User: What is the target, and where is the binding site?

Expert: It is a RidA family protein from the Bacteroidota/Chlorobiota group. The binder, a nanobody, is modelled against one helix and the neighbouring loops.

User: The target sequence is: MQRAAITDAKTIGPYSPAQQVGNFLFVSGQIGLNTLTGKLESQDIETETRQVLVNLMGILQSAGYDSSNVVSTNVYLKDINDFVKMNVVYAKYFQEGNYPTRATVQVAALPKDARIEISAIAYKSNKK

The starting nanobody is: DVQLVESGGGLVQPGGSLRLSCAASGRTLKFYDIGWFRQAPGKAREFVVAINGLNNTIDAVSLEGRFTISRDNAKNTVYLQINSLRPEDTAVYYCASGIIAFGEGRPPEGAYAYWGQGTLVTVSS

Predicted structure:
Amino acid sequence: MQRAAITDAKTIGPYSPAQQVGNFLFVSGQIGLNTLTGKLESQDIETETRQVLVNLMGILQSAGYDSSNVVSTNVYLKDINDFVKMNVVYAKYFQEGNYPTRATVQVAALPKDARIEISAIAYKSNKK
Amino acid sequence: DVQLVESGGGLVQPGGSLRLSCAASGRTLKFYDIGWFRQAPGKAREFVVAINGLNNTIDAVSLEGRFTISRDNAKNTVYLQINSLRPEDTAVYYCASGIIAFGEGRPPEGAYAYWGQGTLVTVSS
Repeated sequence: MQRAAITDAKTIGPYSPAQQVGNFLFVSGQIGLNTLTGKLESQDIETETRQVLVNLMGILQSAGYDSSNVVSTNVYLKDINDFVKMNVVYAKYFQEGNYPTRATVQVAALPKDARIEISAIAYKSNKK
Repeated sequence: DVQLVESGGGLVQPGGSLRLSCAASGRTLKFYDIGWFRQAPGKAREFVVAINGLNNTIDAVSLEGRFTISRDNAKNTVYLQINSLRPEDTAVYYCASGIIAFGEGRPPEGAYAYWGQGTLVTVSS
């Protein structure tokens, strides 16, 4: 199975924004950076979660995937007490009845002192 | 692939206003970063304004807030409103799109993967 990096998305660091392997797309963990400034500018977990999910959806789209193709996510929270607020925002980006599998955990720290990071795996059949 | 087509350019008088459009096909721009750039005759292409997927915006400080970007996801179109036009705003205006990943500062031109053909704005002197 041949690997291909996504060329539309750019990072500075020793990782790809996403890697496509066959029908699978593996998306690196996203934090809530404002893509126009490179800074975490969100004031609360709800706004930061929205920015993370918008960044994630952008990478999916650049590879020809969308949120309905996401089969699994991992959610990393700085504070597990943000779980309920995070869920309210998160649910808006996926279809009820077709949510991806998910693990959610609290971590000691995230890059740039972020409140949340989300990684994803997506799958899309080739044309039948 | 994304295809971008600018429109709305033309001849305008100083002090006037103009709205440019950037229509996309091939993919929705909903979550993309979109920028407007311009190139005056004999000059390097320069940044004007950009919008991200959450509708945050930035603009070039030297343009004094006269340039406003907006997005209509239902029409898959991005707009550039130019107010208080000056002769030095004469340029070819380009829209560009891409996914701007982790980095510092404003994304450079090379971060934008798809570019339109440009639309000419001429401000009479």

How should I read the results?

Expert: All structures and outcomes here are computed predictions, with no experimental testing behind them. Each trial makes swaps in the binder and is compared with the running best. Numbering is sequential along each chain, without an antibody numbering scheme.

User: What do p.Asp33Glu, p.Asn52Gly, p.Phe102Gln and p.Gly105Ser do together?

Expert: Binder Asp33 and Asn52 hydrogen-bond to target Thr35 and Asn34 respectively, while binder Phe102 and Gly105 pair backbones with target Ile12 and Thr37. Predicted binding is weaker. Only the bond to Thr35 survives, and new ones to target Tyr15 and Asn34, from binder Gln102 and Asn56, apparently fail to compensate.

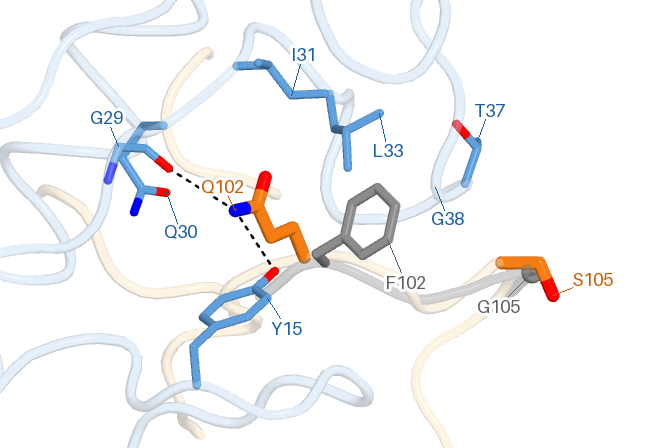
Swaps p.Phe102Gln and p.Gly105Ser near target Tyr15, Leu33 and Thr37, with old side chains gray, new ones orange and target residues blue. The close-ups each come from a single predicted structure, whose polar contacts are dashed; the discussion ignores those that don't recur across predictions.

User: How about p.Tyr32Ser, p.Ile51Arg, p.Gly53Tyr and p.Ile99His?

Expert: Binder Tyr32 rests on target Gln61, and Ile99 on target Ala9, Gly58 and Ile59; the other two make little contact. The variant is far inferior by the score. It has no reliable pose, so contacts cannot explain why.

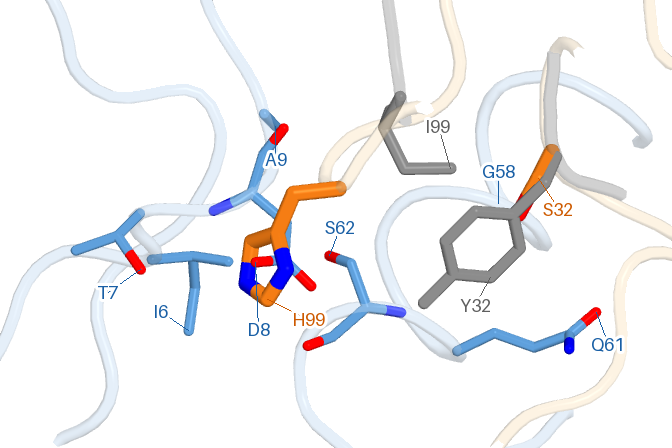
Swaps p.Ile99His and p.Tyr32Ser, overlaid on the earlier pose near target Ala9, Gly58 and Gln61.

User: And p.Thr28Val, p.Phe31Met, p.Ile99Val and p.Tyr114Leu?

Expert: Besides Ile99, this alters binder Thr28 and Tyr114, hydrogen-bonded to target Gln61 and Asp8, and Phe31, which covers target Val54, Met57, Gly58 and Gln61. The predicted effect is strongly negative. The binder cannot be placed confidently, and no single swap can be blamed.

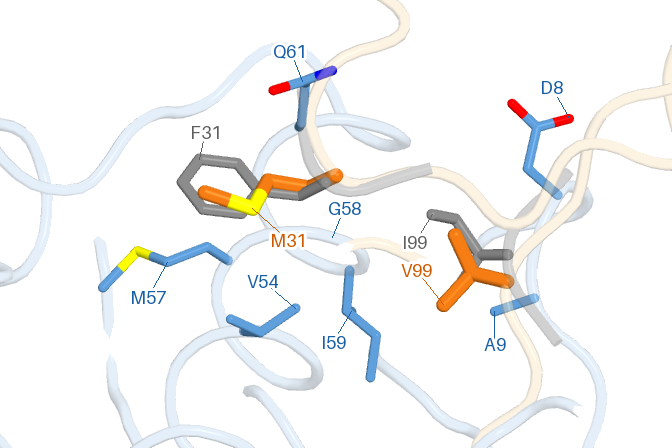
Swaps p.Ile99Val and p.Phe31Met with target Ala9, Val54 and Met57.

User: What about p.Glu104Arg alone?

Expert: Binder Glu104 only grazes target Thr37. Reversing its charge is predicted to be harmful. Arginine just brushes target Gly38, and binder Ala113 loses contact with target Asp8, suggesting that CDR3, the third binding loop, shifts.

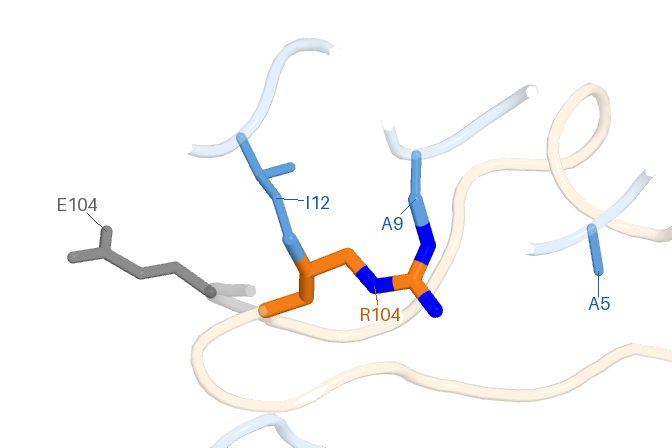
Swap p.Glu104Arg, with the old binder overlaid on the new pose, and target Ala5, Ala9 and Ile12.

User: What happens with p.Thr28Ser and p.Ile100His?

Expert: Binder Thr28 bonds through its backbone to target Gln61, and Ile100 leans on target Thr35. The pair is superior by the score and joins the running best. Ser28 keeps the bond, while His100 only skims target Lys10 and Thr35, so these contacts leave the gain unexplained.

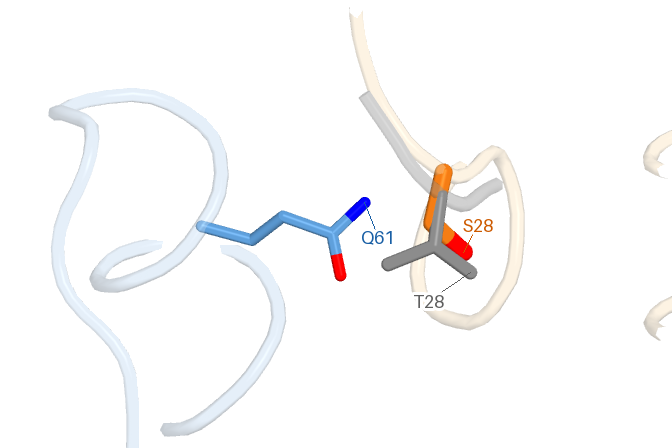
Swap p.Thr28Ser beside target Gln61.

User: And p.Ile58Thr?

Expert: Binder Ile58 lies against target Leu36. The swap is predicted to be harmless, but brings no gain and is not kept. Threonine, also branched, preserves the contact, which probably suffices.

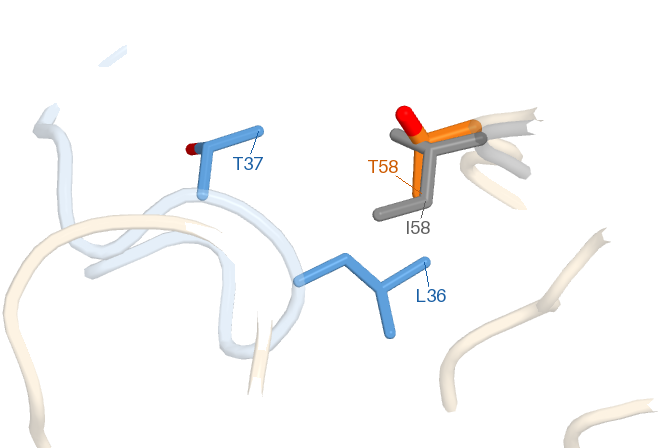
Swap p.Ile58Thr beside target Leu36 and Thr37.

User: What about p.Tyr32Ile with p.Asn52Ser?

Expert: Binder Tyr32 now hydrogen-bonds to target Asp8 and touches target Gln61 and Ser62; binder Asn52 bonds to target Asn34. Predicted binding is about unchanged, and the running best stays. Both bonds vanish, perhaps offset by new contacts, including binder Ile32 against target Gly58 and a backbone bond from binder Lys30 to target Gln61.

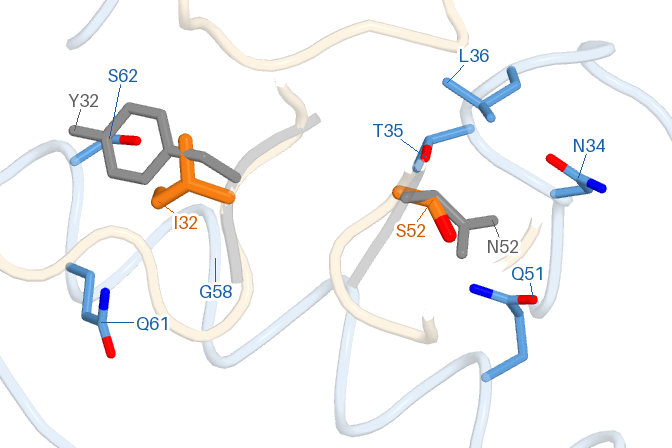
Swaps p.Tyr32Ile and p.Asn52Ser with target Asn34, Leu36 and Gly58.

User: How do p.Phe31Leu, p.Asn52Arg, p.Thr57Ser and p.Ala111Pro fare?

Expert: Binder Phe31 covers the helix and Asn52 meets target Asn34 and Leu36; the others are peripheral. Predicted binding is much weaker, with no dependable pose. Crowding by arginine or backbone strain from proline is possible, but neither is isolated.

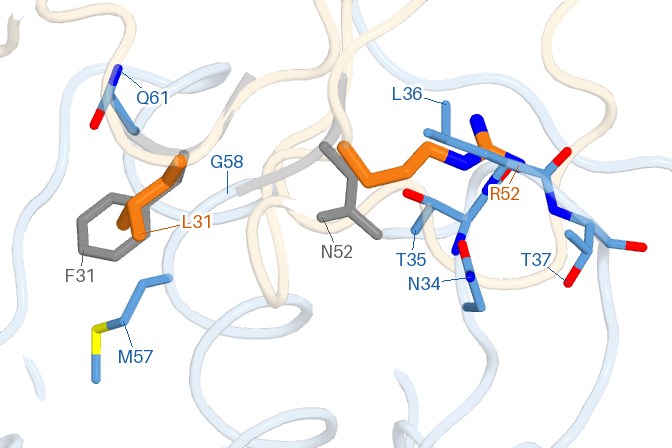
Swaps p.Phe31Leu and p.Asn52Arg, overlaid on the earlier pose near target Asn34, Leu36 and Met57.

User: And p.Ser28Val with p.Tyr32Asp?

Expert: Both old residues contact target Gln61, and Tyr32 also reaches target Asp8 and Ser62. The predicted effect is negative. Val28 keeps the backbone bond and Asp32 also bonds to Gln61, but losing the ring's packing and bringing negative charge toward Asp8 may cost more.

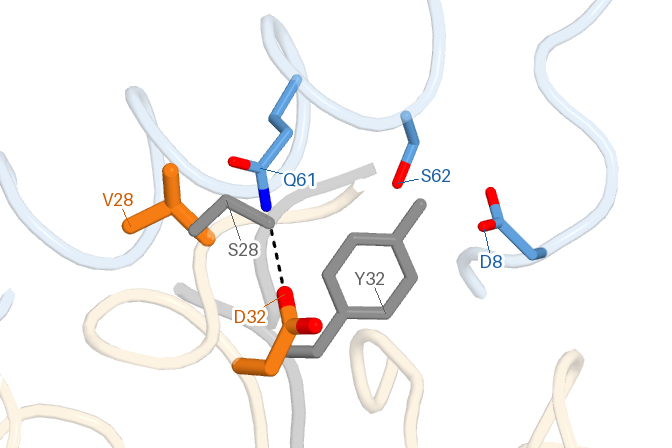
Swaps p.Tyr32Asp and p.Ser28Val with target Asp8, Gln61 and Ser62.

User: What do p.Thr57Ile and p.Ile99Tyr do?

Expert: Binder Thr57 hardly reaches target Leu36. Ile99 sits among target Ala9, Gly58 and Ile59, pairing backbones with target Asp8. This trial is inferior by the score. Tyr99 reaches target Asn55, but the backbone pairing disappears, as does binder Arg27's salt bridge to Asp8. The ring may be too bulky here.

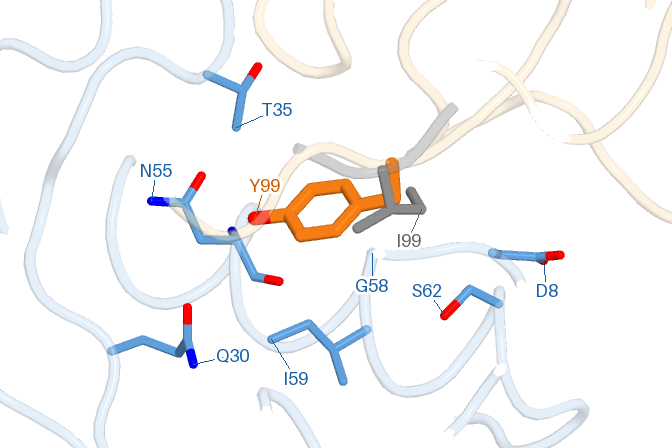
Swap p.Ile99Tyr among target Asp8, Asn55, Gly58 and Ile59.

User: What about p.Gly53Asn?

Expert: Binder Gly53 makes only slight contact with target Val54. Predicted binding is stronger, and the swap is carried forward. Asn53 packs against Val54 and hydrogen-bonds to target Gln51 and Asn55. Its amide, both donor and acceptor, likely suits this polar stretch of helix.

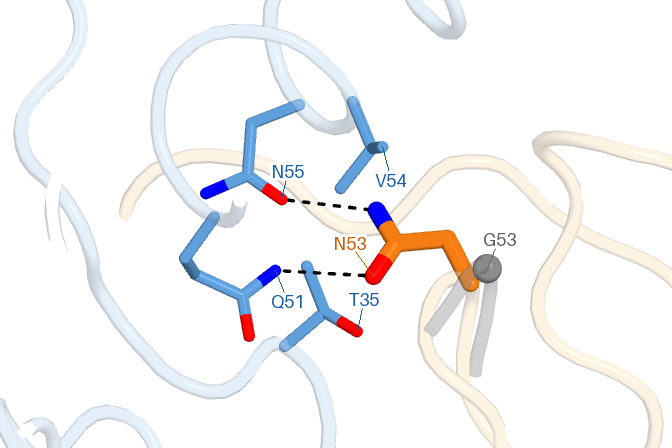
Swap p.Gly53Asn with target Gln51, Val54 and Asn55.

User: And p.Phe31Met, p.Tyr32Ile, p.Ala50Asn and p.Phe102Met?

Expert: Binder Phe31 and Tyr32 lie on the helix, Ala50 on target Leu36, and Phe102 now on target Tyr15. The set is predicted to be very harmful. No trustworthy pose emerges, so the cause is uncertain, though three aromatic rings go at once.

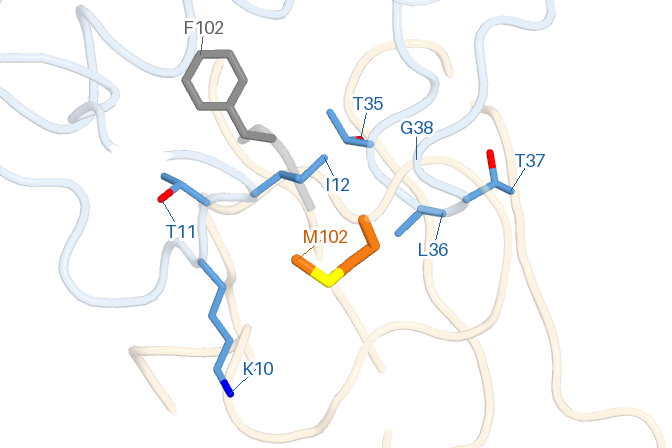
Swap p.Phe102Met, overlaid on the earlier pose near target Ile12, Thr35 and Gly38.

User: How about p.Phe31Tyr, p.Ile58Thr, p.Gly105Glu and p.Ala113Ser?

Expert: In order, the old residues cover the helix, touch target Leu36, pair backbones with target Thr37 and graze target Asp8. The variant is inferior by the score. Three positions keep their contacts, but Glu105 loses the backbone bond, as serine does there. That turn may need glycine's flexibility.

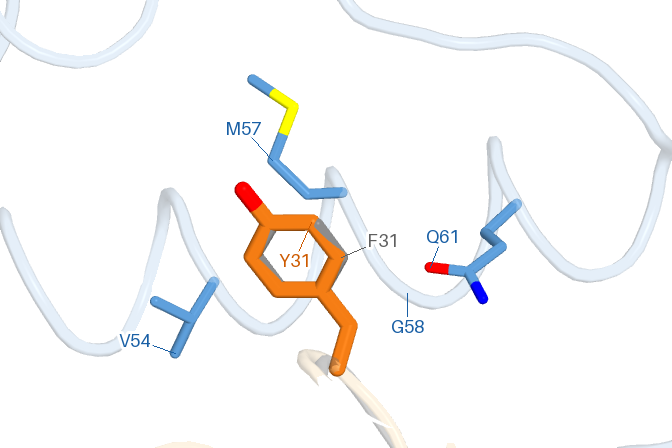
Swap p.Phe31Tyr with target Val54, Met57 and Gly58.

User: What happens with p.Phe31Tyr, p.Asn52Ser, p.Ile99Val and p.Phe102Gly?

Expert: Binder Phe31 covers the helix, Asn52 bonds to target Asn34, Ile99 touches target Ile6, Gly58 and Ile59, and Phe102 meets target Tyr15. The predicted effect is positive, and all four enter the running best. Tyr31 keeps the helix contacts, while Ser52 and Gly102 give up some interactions. Val99 forms backbone bonds with target Asp8 and Ala9, perhaps because a smaller side chain lets the loop settle closer, though no swap earns individual credit.

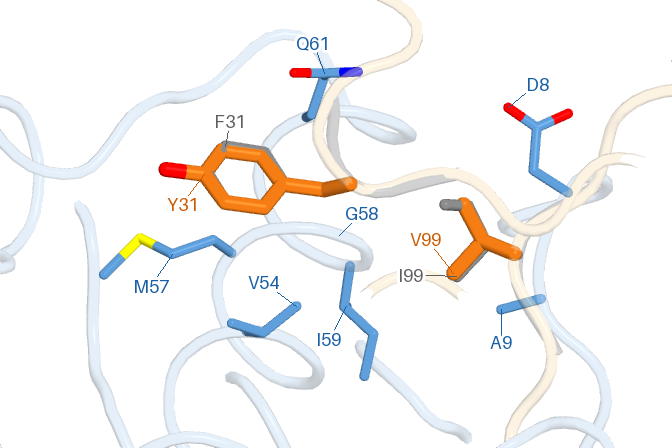
Swaps p.Ile99Val and p.Phe31Tyr with target Asp8, Ala9, Met57 and Gly58.

User: And p.Arg106Ala with p.Ala113Asp?

Expert: Binder Arg106 skims target Leu36, and Ala113 rests against target Asp8. Predicted binding is far weaker. Asp113 puts a negative charge beside Asp8, making repulsion a likely contributor, and binder Gly105 also loses its bond to target Thr37.

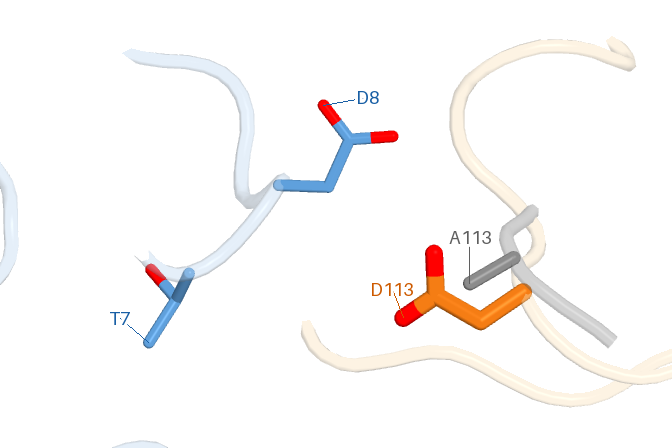
Swap p.Ala113Asp beside target Thr7 and Asp8.

User: What does p.Ile58Arg do?

Expert: Binder Ile58 still lies against target Leu36. The swap is predicted to be harmful. Arginine hydrogen-bonds to that leucine's backbone instead, apparently a poor exchange for the packing that isoleucine and threonine provide.

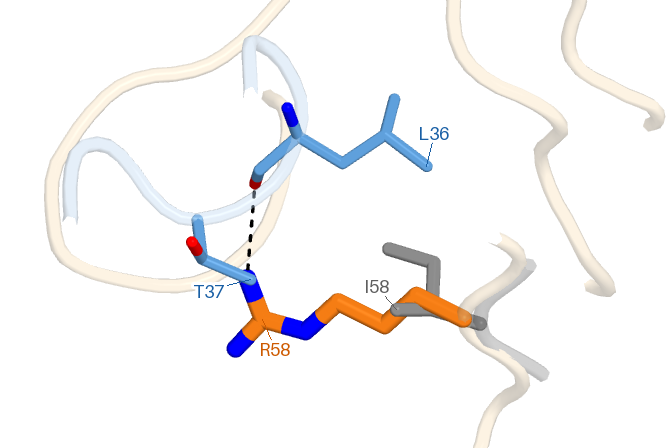
Swap p.Ile58Arg beside target Leu36 and Thr37.

User: Which design is best overall?

Expert: The one carrying p.Thr28Ser, p.Phe31Tyr, p.Asn52Ser, p.Gly53Asn, p.Ile99Val, p.Ile100His and p.Phe102Gly. It is far superior to the start by the score, with a confidently predicted interface.

Its sequence is: DVQLVESGGGLVQPGGSLRLSCAASGRSLKYYDIGWFRQAPGKAREFVVAISNLNNTIDAVSLEGRFTISRDNAKNTVYLQINSLRPEDTAVYYCASGVHAGGEGRPPEGAYAYWGQGTLVTVSS

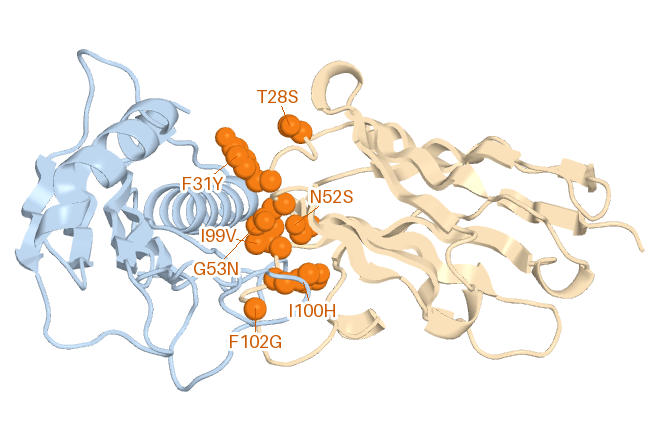
The final complex, with the target pale blue, the binder pale orange and changed side chains as orange spheres.

User: What does this target want from a binder?

Expert: Along the helix, the predictions favor an aromatic ring at binder position 31, a compact aliphatic residue at 99, and asparagine at 53, the only gain traced to a single swap. Target Leu36 is enclosed by binder Asp33, Ala50, Ser52, Ile58 and Pro107, with Gly105 bonding to the backbone next door. Target Asp8 is met by binder Arg27's positive charge and by uncharged Ala113 and Tyr114.

The predictions disfavor arginine at binder positions 58 and 104. Less certainly, since the evidence comes from combined swaps, they argue against bulky rings at 99, replacing Gly105, and acidic side chains near target Asp8.